Substitutions in a nanobody against a GNAT acetyltransferase

The target is a GNAT superfamily N-acetyltransferase from Hymenobacteraceae, or possibly one domain of it. The modelled site combines its N-terminal strand with a nearby helix and adjoining loops.

Target sequence: MNYKLNPDYNTIDWKKMDDIFAKVGWSVRQPEDIRASFEKSSYSVFIYDEAGEVVAFGRTVDDGKYYAQLADIVVDPDYQGEGVGSFIVETLVDQLQGYHFITLTAAPGKSDFYEAIGWKKQTSAYIWPLTDKQKRQHTEEN

Starting nanobody: QVQLVESGGGLVQAGGSLRLSCAASGSISSFDSMGWYRQAPGKQRELVAAIIGETIIIYADSVKGRFTLSRDNAKNTVYLQMNSLKPEDTAVYYCNVFRKRSYWGQGTQVTVSS

In silico complex, binder last:
């Protein structure tokens, strides 16, 4: 396998990216919207198999200086459980040296993955829920 | 506590080869990843190659096909075979291992002259 940090986005197969998002059960996205979101990131990582196909990726949502969130940490199911996800996370965090605050919102059921590689639950985080699903998945409802 | 000792750096002409070695003070099979980073003057440190878990090897795209990462668990040593070297490969090369945190060697200089 090989990786690229911040590749030329004209070389990325954004339809393949959409296919991988779909394989992991995320909502439908348009390839052009996926590209537009990555273009806002200071850092992105792409993992390629031996055939040159993208099989995993991740990005930052950040201000270039103080605050960053890891976003879209996705590994094709055929490559999960091999440490590829932790590699992406570590690579992105390494690029964020000097930032004041690095966070993420774990997908439901993924807390153990992040805790196993040293992340801590944040007690001071708040979400403005945009949907009932977000409220159920990421808030403490009474 | 982990100690890492790099060796094998030096000066080589473009097109030449070097083999870097990194000997660890503990068993290398106990780490989640191990490999090599490099840093050229005025640039950020970048991953060159890493072994992840037992079977996955990841290379930077710029070195794939030219560099080969391997390990010898019996000697607790990680190797980077660098072939077809280019002036752009000139950097300080750092051994790295990860288990809950990164451990770094002191670095070895590789200089590729044209």
């Amino acid at each position: 396998m090989n990786y690229k940090l911040n590749p030329d986005y004209n070389t990325i197969d954004w339809k393949k990216m959409d296919d991988i998002f779909a394989k992991v059960g995320w909502s439908v996205r348009q390839p052009e919207d996926i590209r537009a979101s990555f273009e806002k990131s200071s850092y992105s990582v792409f993992i390629y198999d031996e055939a040159g196909e993208v099989v995993a990726f991740g990005r930052t949502v950040d201000d270039g200086k103080y605050y960053a969130q890891l976003a879209d940490i996705v590994v094709d199911p055929d490559y999960q459980g091999e440490g590829v996800g932790s590699f992406i996370v570590e690579t992105l965090v390494d690029q964020l040296q000097g930032y004041h605050f690095i966070t993420l919102t774990a997908a439901p059921g993924k807390s153990d993955f992040y805790e196993a590689i040293g992340w801590k639950k944040q007690t001071s985080a708040y979400i403005w829920p945009l949907t009932d699903k977000q409220k159920r998945q990421h808030t403490e409802e009474n | 506590q982990v100690q890492l000792v790099e060796s094998g750096g030096g000066l080589v002409q473009a097109g030449g080869s070097l083999r870097l070695s990194c000997a660890a003070s503990g068993s290398i099979s106990s780490f989640d990843s191990m490999g090599w980073y490099r840093q050229a003057p005025g640039k950020q440190r970048e991953l060159v190659a890493a072994i992840i878990g037992e079977t996955i090897i990841i290379y930077a795209d710029s070195v794939k096909g030219r560099f080969t990462l391997s390990r010898d668990n019996a000697k607790n040593t990680v190797y980077l075979q660098m072939n077809s070297l280019k002036p752009e490969d000139t950097a300080v090369y750092y051994c790295n291992v990860f288990r809950k945190r990164s451990y770094w060697g002191q670095g070895t200089q590789v200089t590729v002259s044209s």

None of these binders was made or tested, so all structures and binding effects are predictions. Residues are numbered sequentially along each chain rather than by an antibody scheme, and substitutions always refer to the binder.

At the start, binder Ile57, Tyr59 and Asp61 pair backbone to backbone with the target strand at Met1 and Tyr3. The starting nanobody is the first running best, and each mutant is built on the running best and compared with it.

1. Problem: What does I52A/I56V do to binding? Solution: It weakens predicted binding and is dropped. In the binder's CDR2, Ile52 rests against target Gly83 and Phe87, and Ile56 against target Met1 and Glu82. The mutant has no reliable placement. Shortening both side chains probably removes useful packing, though their effects cannot be separated.

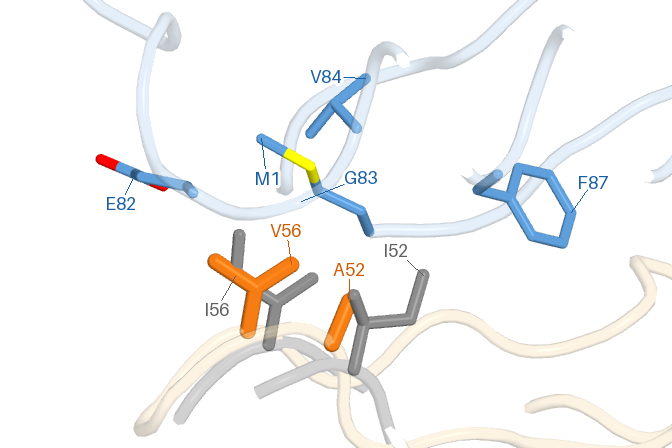
I52A/I56V near target Met1, Glu82, Gly83 and Phe87, with old side chains gray, new ones orange and target residues blue. In every panel, a dashed line is a polar contact in that particular model; some don't hold up in repeat predictions, and the text doesn't count them.

2. Problem: What is the impact of T55A/I58L/Y59S on binding strength? Solution: Predicted strength decreases, so the start stays. In CDR2, Thr55 grazes target Glu82, Ile58 lies against target Asn2, Tyr3 and Phe87, and Tyr59 pairs with the target strand. The mutant's contacts are uncertain, and no single substitution can be blamed.

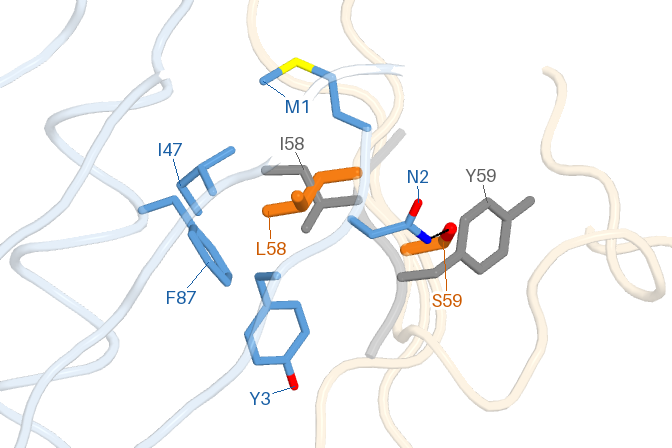
I58L/Y59S near target Met1, Asn2, Tyr3 and Phe87.

3. Problem: If we swap in I58A, does the binder hold the target any differently? Solution: Yes, it is predicted to lose hold, and the substitution is dropped. No dependable complex emerges. Alanine's methyl group is probably too short to replace isoleucine against target Asn2, Tyr3 and Phe87.

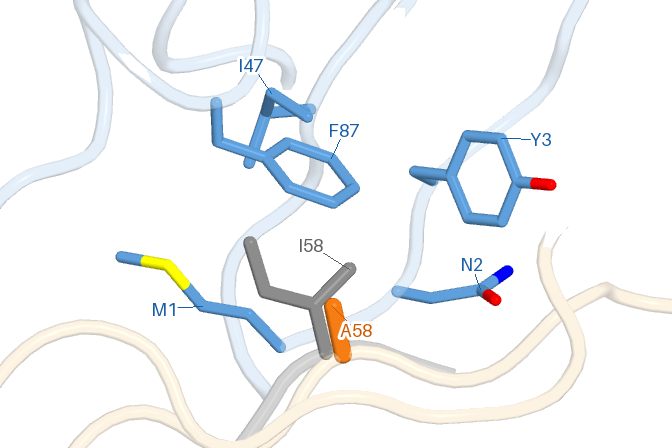
I58A near target Asn2, Tyr3, Ile47 and Phe87.

4. Problem: What consequence does I52W/I58L/Y59L have for binding? Solution: Modelled binding becomes weaker, and the start remains the running best. Binder Ile52 and Ile58 both meet target Phe87, while binder Tyr59 pairs with the strand. Reshaping all three may spoil that fit, but the mutant cannot be placed well enough to tell.

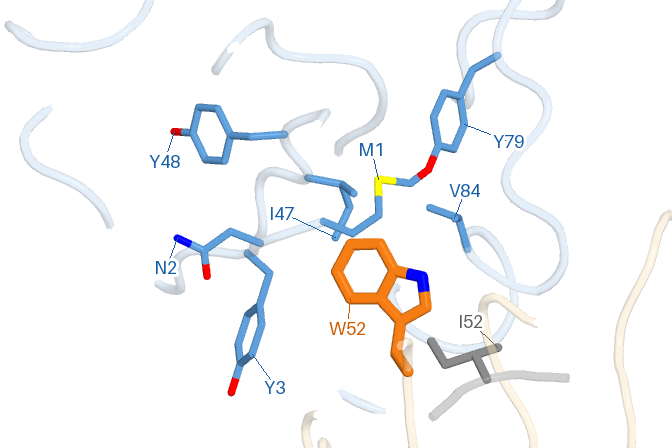
I52W with target Met1, Tyr3, Ile47, Tyr79 and Val84.

5. Problem: What does I58M do to binding? Solution: It strengthens predicted binding and enters the running best. Binder Met58 keeps isoleucine's contacts with target Asn2, Tyr3 and Phe87, and also reaches Met1 and Ile47. A longer, unbranched side chain seems to fit this largely hydrophobic patch better. The gain comes despite a lost salt bridge between binder Arg45 and target Asp94.

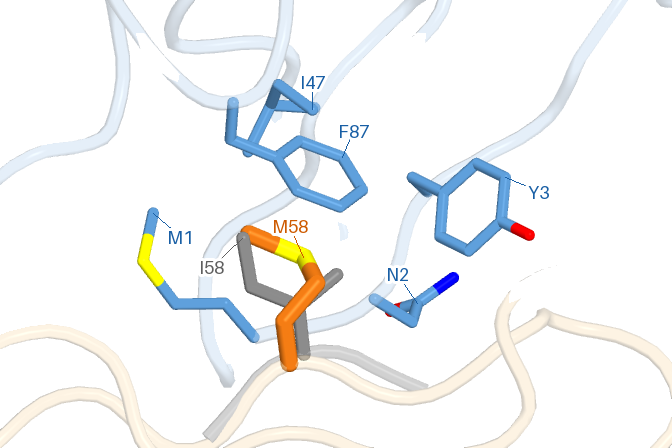
I58M near target Met1, Tyr3, Ile47 and Phe87.

6. Problem: What is the impact of M58F on binding strength? Solution: Predicted strength decreases sharply, so binder Met58 stays. Its packing among target Met1, Tyr3, Ile47 and Phe87 gives way to an uncertain arrangement. Being hydrophobic is apparently not enough, as a rigid ring may not fit where methionine can bend.

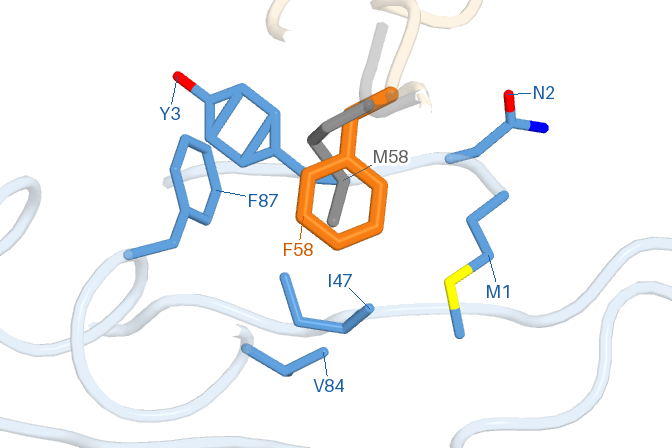
M58F near target Tyr3, Ile47, Val84 and Phe87.

7. Problem: With I56W/M58F, does the binder hold on any differently? Solution: Yes, its predicted hold is far weaker, and the pair is dropped. Large rings replace binder Ile56, beside target Met1 and Glu82, and binder Met58, against the strand. No reliable placement results. M58F alone is already very costly, so the effect of tryptophan is unknown.

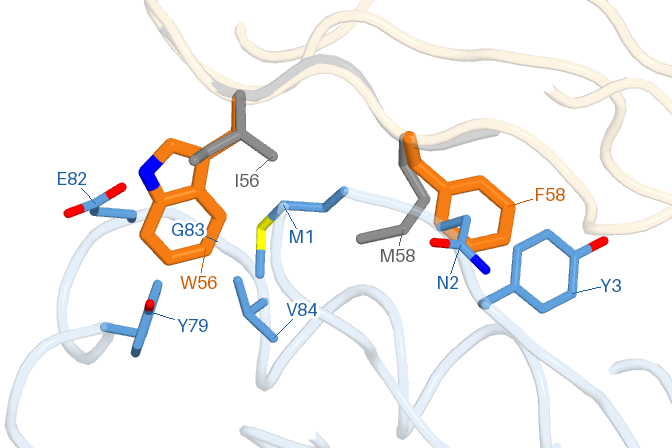
I56W/M58F, overlaid on the earlier design's pose, near target Met1, Tyr3, Tyr79 and Glu82.

8. Problem: What consequence does I56R have for binding? Solution: Little or none; predicted binding is about the same, and binder Ile56 stays. Arginine still touches target Met1 and replaces packing against Glu82 with a salt bridge, while binder Ile52 loses contact with target Gly83. These changes may cancel, and exposed charge pairs often gain little because water competes for them.

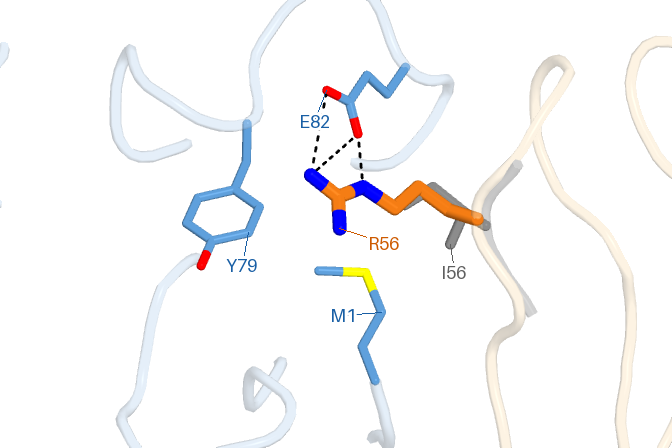
I56R near target Met1, Tyr79 and Glu82.

9. Problem: What does I52R/Y59D/F98M do to binding? Solution: It greatly weakens predicted binding and is dropped. Beforehand, binder Ile52 covers target Gly83 and Phe87, binder Tyr59 pairs with the strand, and CDR3 Phe98 brushes target Glu90. The new contacts are uncertain. Placing a charge against a nonpolar surface could be costly, but no mutant isolates I52R.

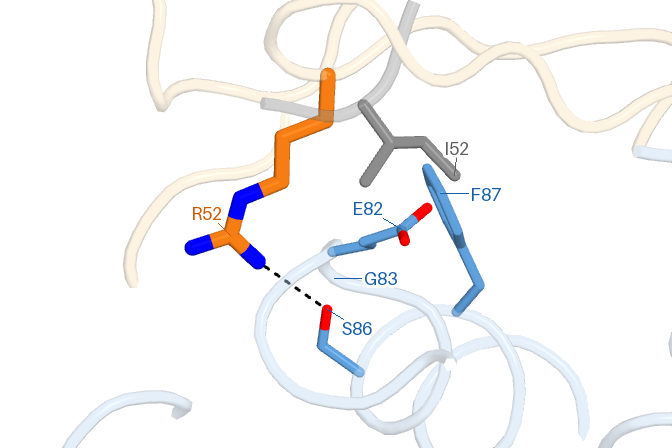
I52R near target Glu82, Gly83, Ser86 and Phe87.

10. Problem: What is the impact of G53T on binding strength? Solution: Predicted strength increases, and G53T is carried forward. CDR2 Gly53 has no lasting contact, and threonine only skims target Gly83. Meanwhile, binder Ile52 and Ile56 lose their packing on target Gly83 and Glu82, respectively. The contacts do not explain the gain, though replacing a flexible glycine may steady the loop.

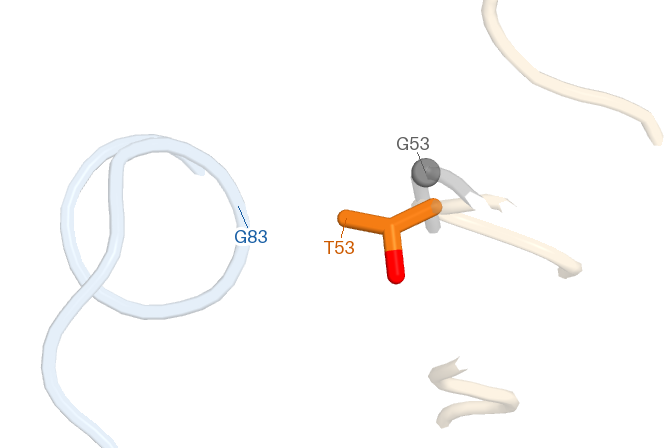
G53T near target Gly83.

11. Problem: If we swap in T53Q/M58I/Y59I, does the binder hold on any differently? Solution: Yes, it is predicted to lose much of its hold, and the running best stands. The mutant cannot be placed reliably. Undoing I58M plausibly costs the reach to target Met1 and Ile47, but the substitutions beside target Gly83 and in the strand pairing may also contribute.

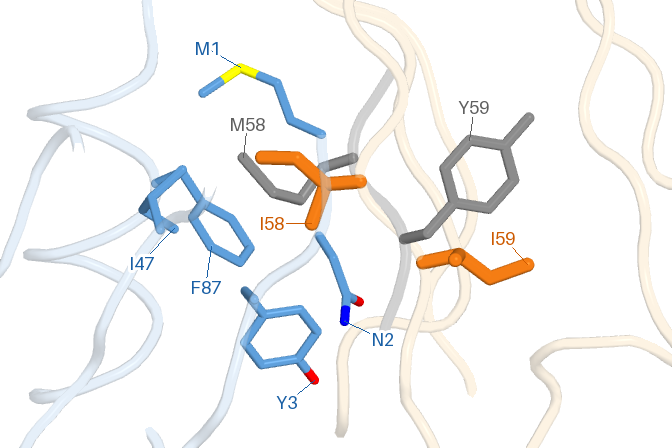
M58I/Y59I near target Met1, Tyr3, Ile47 and Phe87.

12. Problem: What consequence does T55R/F98K have for binding? Solution: Modelled binding becomes stronger, and both substitutions are kept. By now, neither old residue contacts the target consistently. Binder Arg55 forms a salt bridge with target Glu82, binder Lys98 lightly touches target Glu90, and binder Ile56 regains its packing on target Glu82. Positive charge probably suits these acidic residues, although neither substitution can take the credit alone.

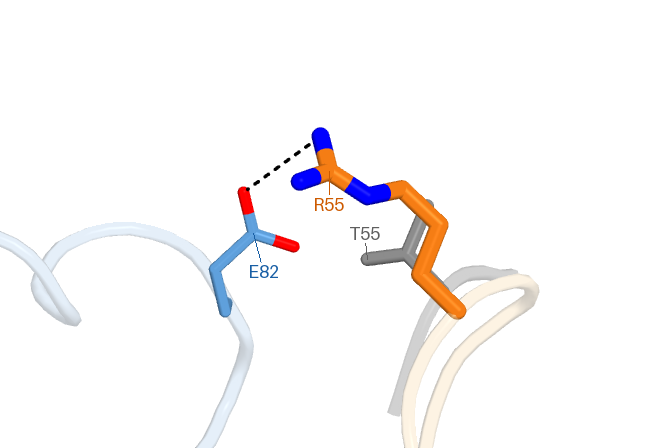
T55R near target Glu82.

13. Problem: What does I52F do to binding? Solution: Nothing notable; predicted binding holds steady, and the running best is unchanged. Binder Ile52 touches target Phe87, and phenylalanine extends that contact to Gly83. The ring appears to be tolerated, without a clear benefit of its own.

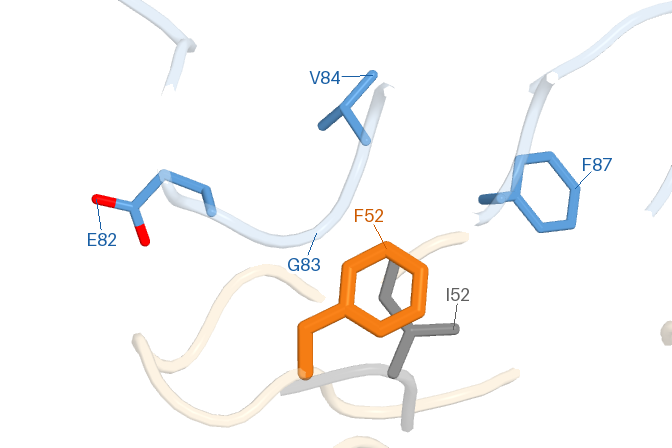
I52F near target Gly83, Val84 and Phe87.

14. Problem: What is the impact of I28V/F31S/I52F on binding strength? Solution: Predicted strength increases, and all three are carried forward. Binder Phe52 again spans target Gly83 and Phe87. Binder Thr53 gains a hydrogen bond to target Glu82, while binder Met58 leaves target Phe87. CDR1 positions 28 and 31 make no lasting target contact before or after. Since I52F alone is neutral, they may act indirectly, but the contacts do not show how.

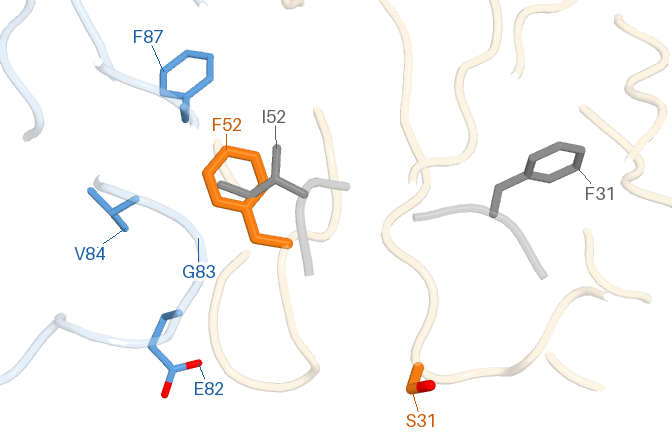
F31S/I52F with target Glu82, Gly83, Val84 and Phe87.

15. Problem: With F52W/I56K/Y59G, does the binder hold on any differently? Solution: Yes, its predicted hold is far weaker, and the mutant is dropped. The binder shifts. Its Trp52 keeps the old ring's contacts, reaches target Val84 and bonds to the backbone of target Glu82. Its Lys56 trades packing for a backbone hydrogen bond to target Met1, and some new packing appears elsewhere. However, binder Gly59 no longer pairs with the strand, and binder Leu47 and Thr53 lose their hydrogen bonds to target Tyr3 and Glu82, respectively. Glycine may loosen the strand, or tryptophan may push it out of place.

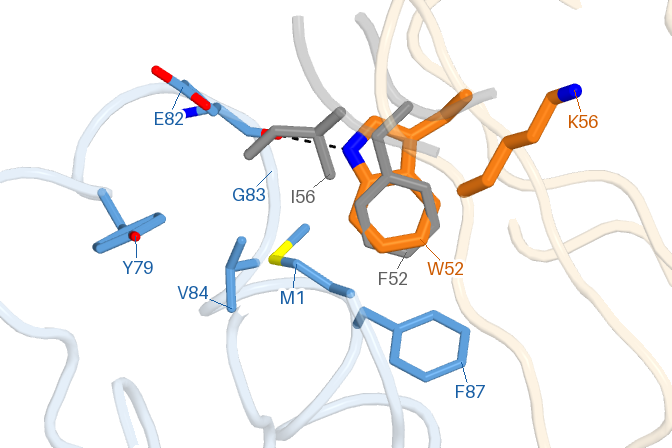
F52W/I56K near target Met1, Glu82, Gly83, Val84 and Phe87.

The overall best is mutant 14, which carries I28V/F31S/I52F/G53T/T55R/I58M/F98K. It is predicted to bind far better than the start, with a confidently modelled interface.

Final nanobody: QVQLVESGGGLVQAGGSLRLSCAASGSVSSSDSMGWYRQAPGKQRELVAAIFTERIIMYADSVKGRFTLSRDNAKNTVYLQMNSLKPEDTAVYYCNVKRKRSYWGQGTQVTVSS

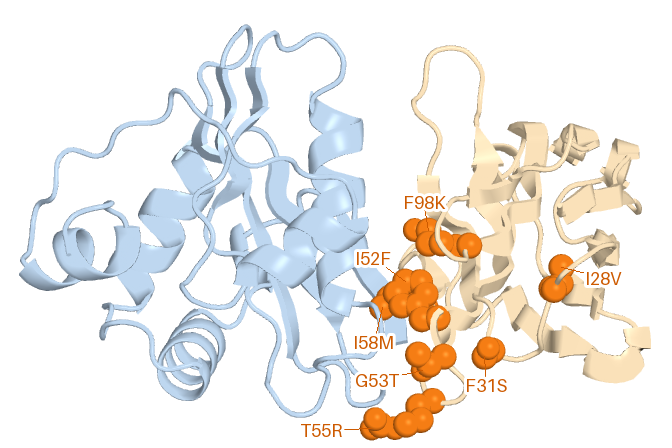
The final complex, with the target pale blue, the binder pale orange and side chains that differ from the start as orange spheres.

The predictions favor a binder that keeps the backbones of Ile57, Tyr59 and Asp61 paired with target Met1 and Tyr3, supported by framework Leu47 against target Tyr3 and Phe87. At binder position 58, they prefer flexible methionine to isoleucine, alanine or phenylalanine. Position 52 suits isoleucine or phenylalanine against target Phe87, and position 56 accepts isoleucine or arginine beside target Met1.

Around this core, they favor polar and positive partners for the target's acidic residues: binder Thr53 and Arg55 at target Glu82, and binder Lys98, which forms a salt bridge with target Glu90 in the final model. They argue against a tiny or aromatic residue at binder position 58, and against shrinking positions 52 and 56 together. Binder Tyr59 is safest left alone, since every mutant replacing it is predicted to bind worse, although each also carries other substitutions.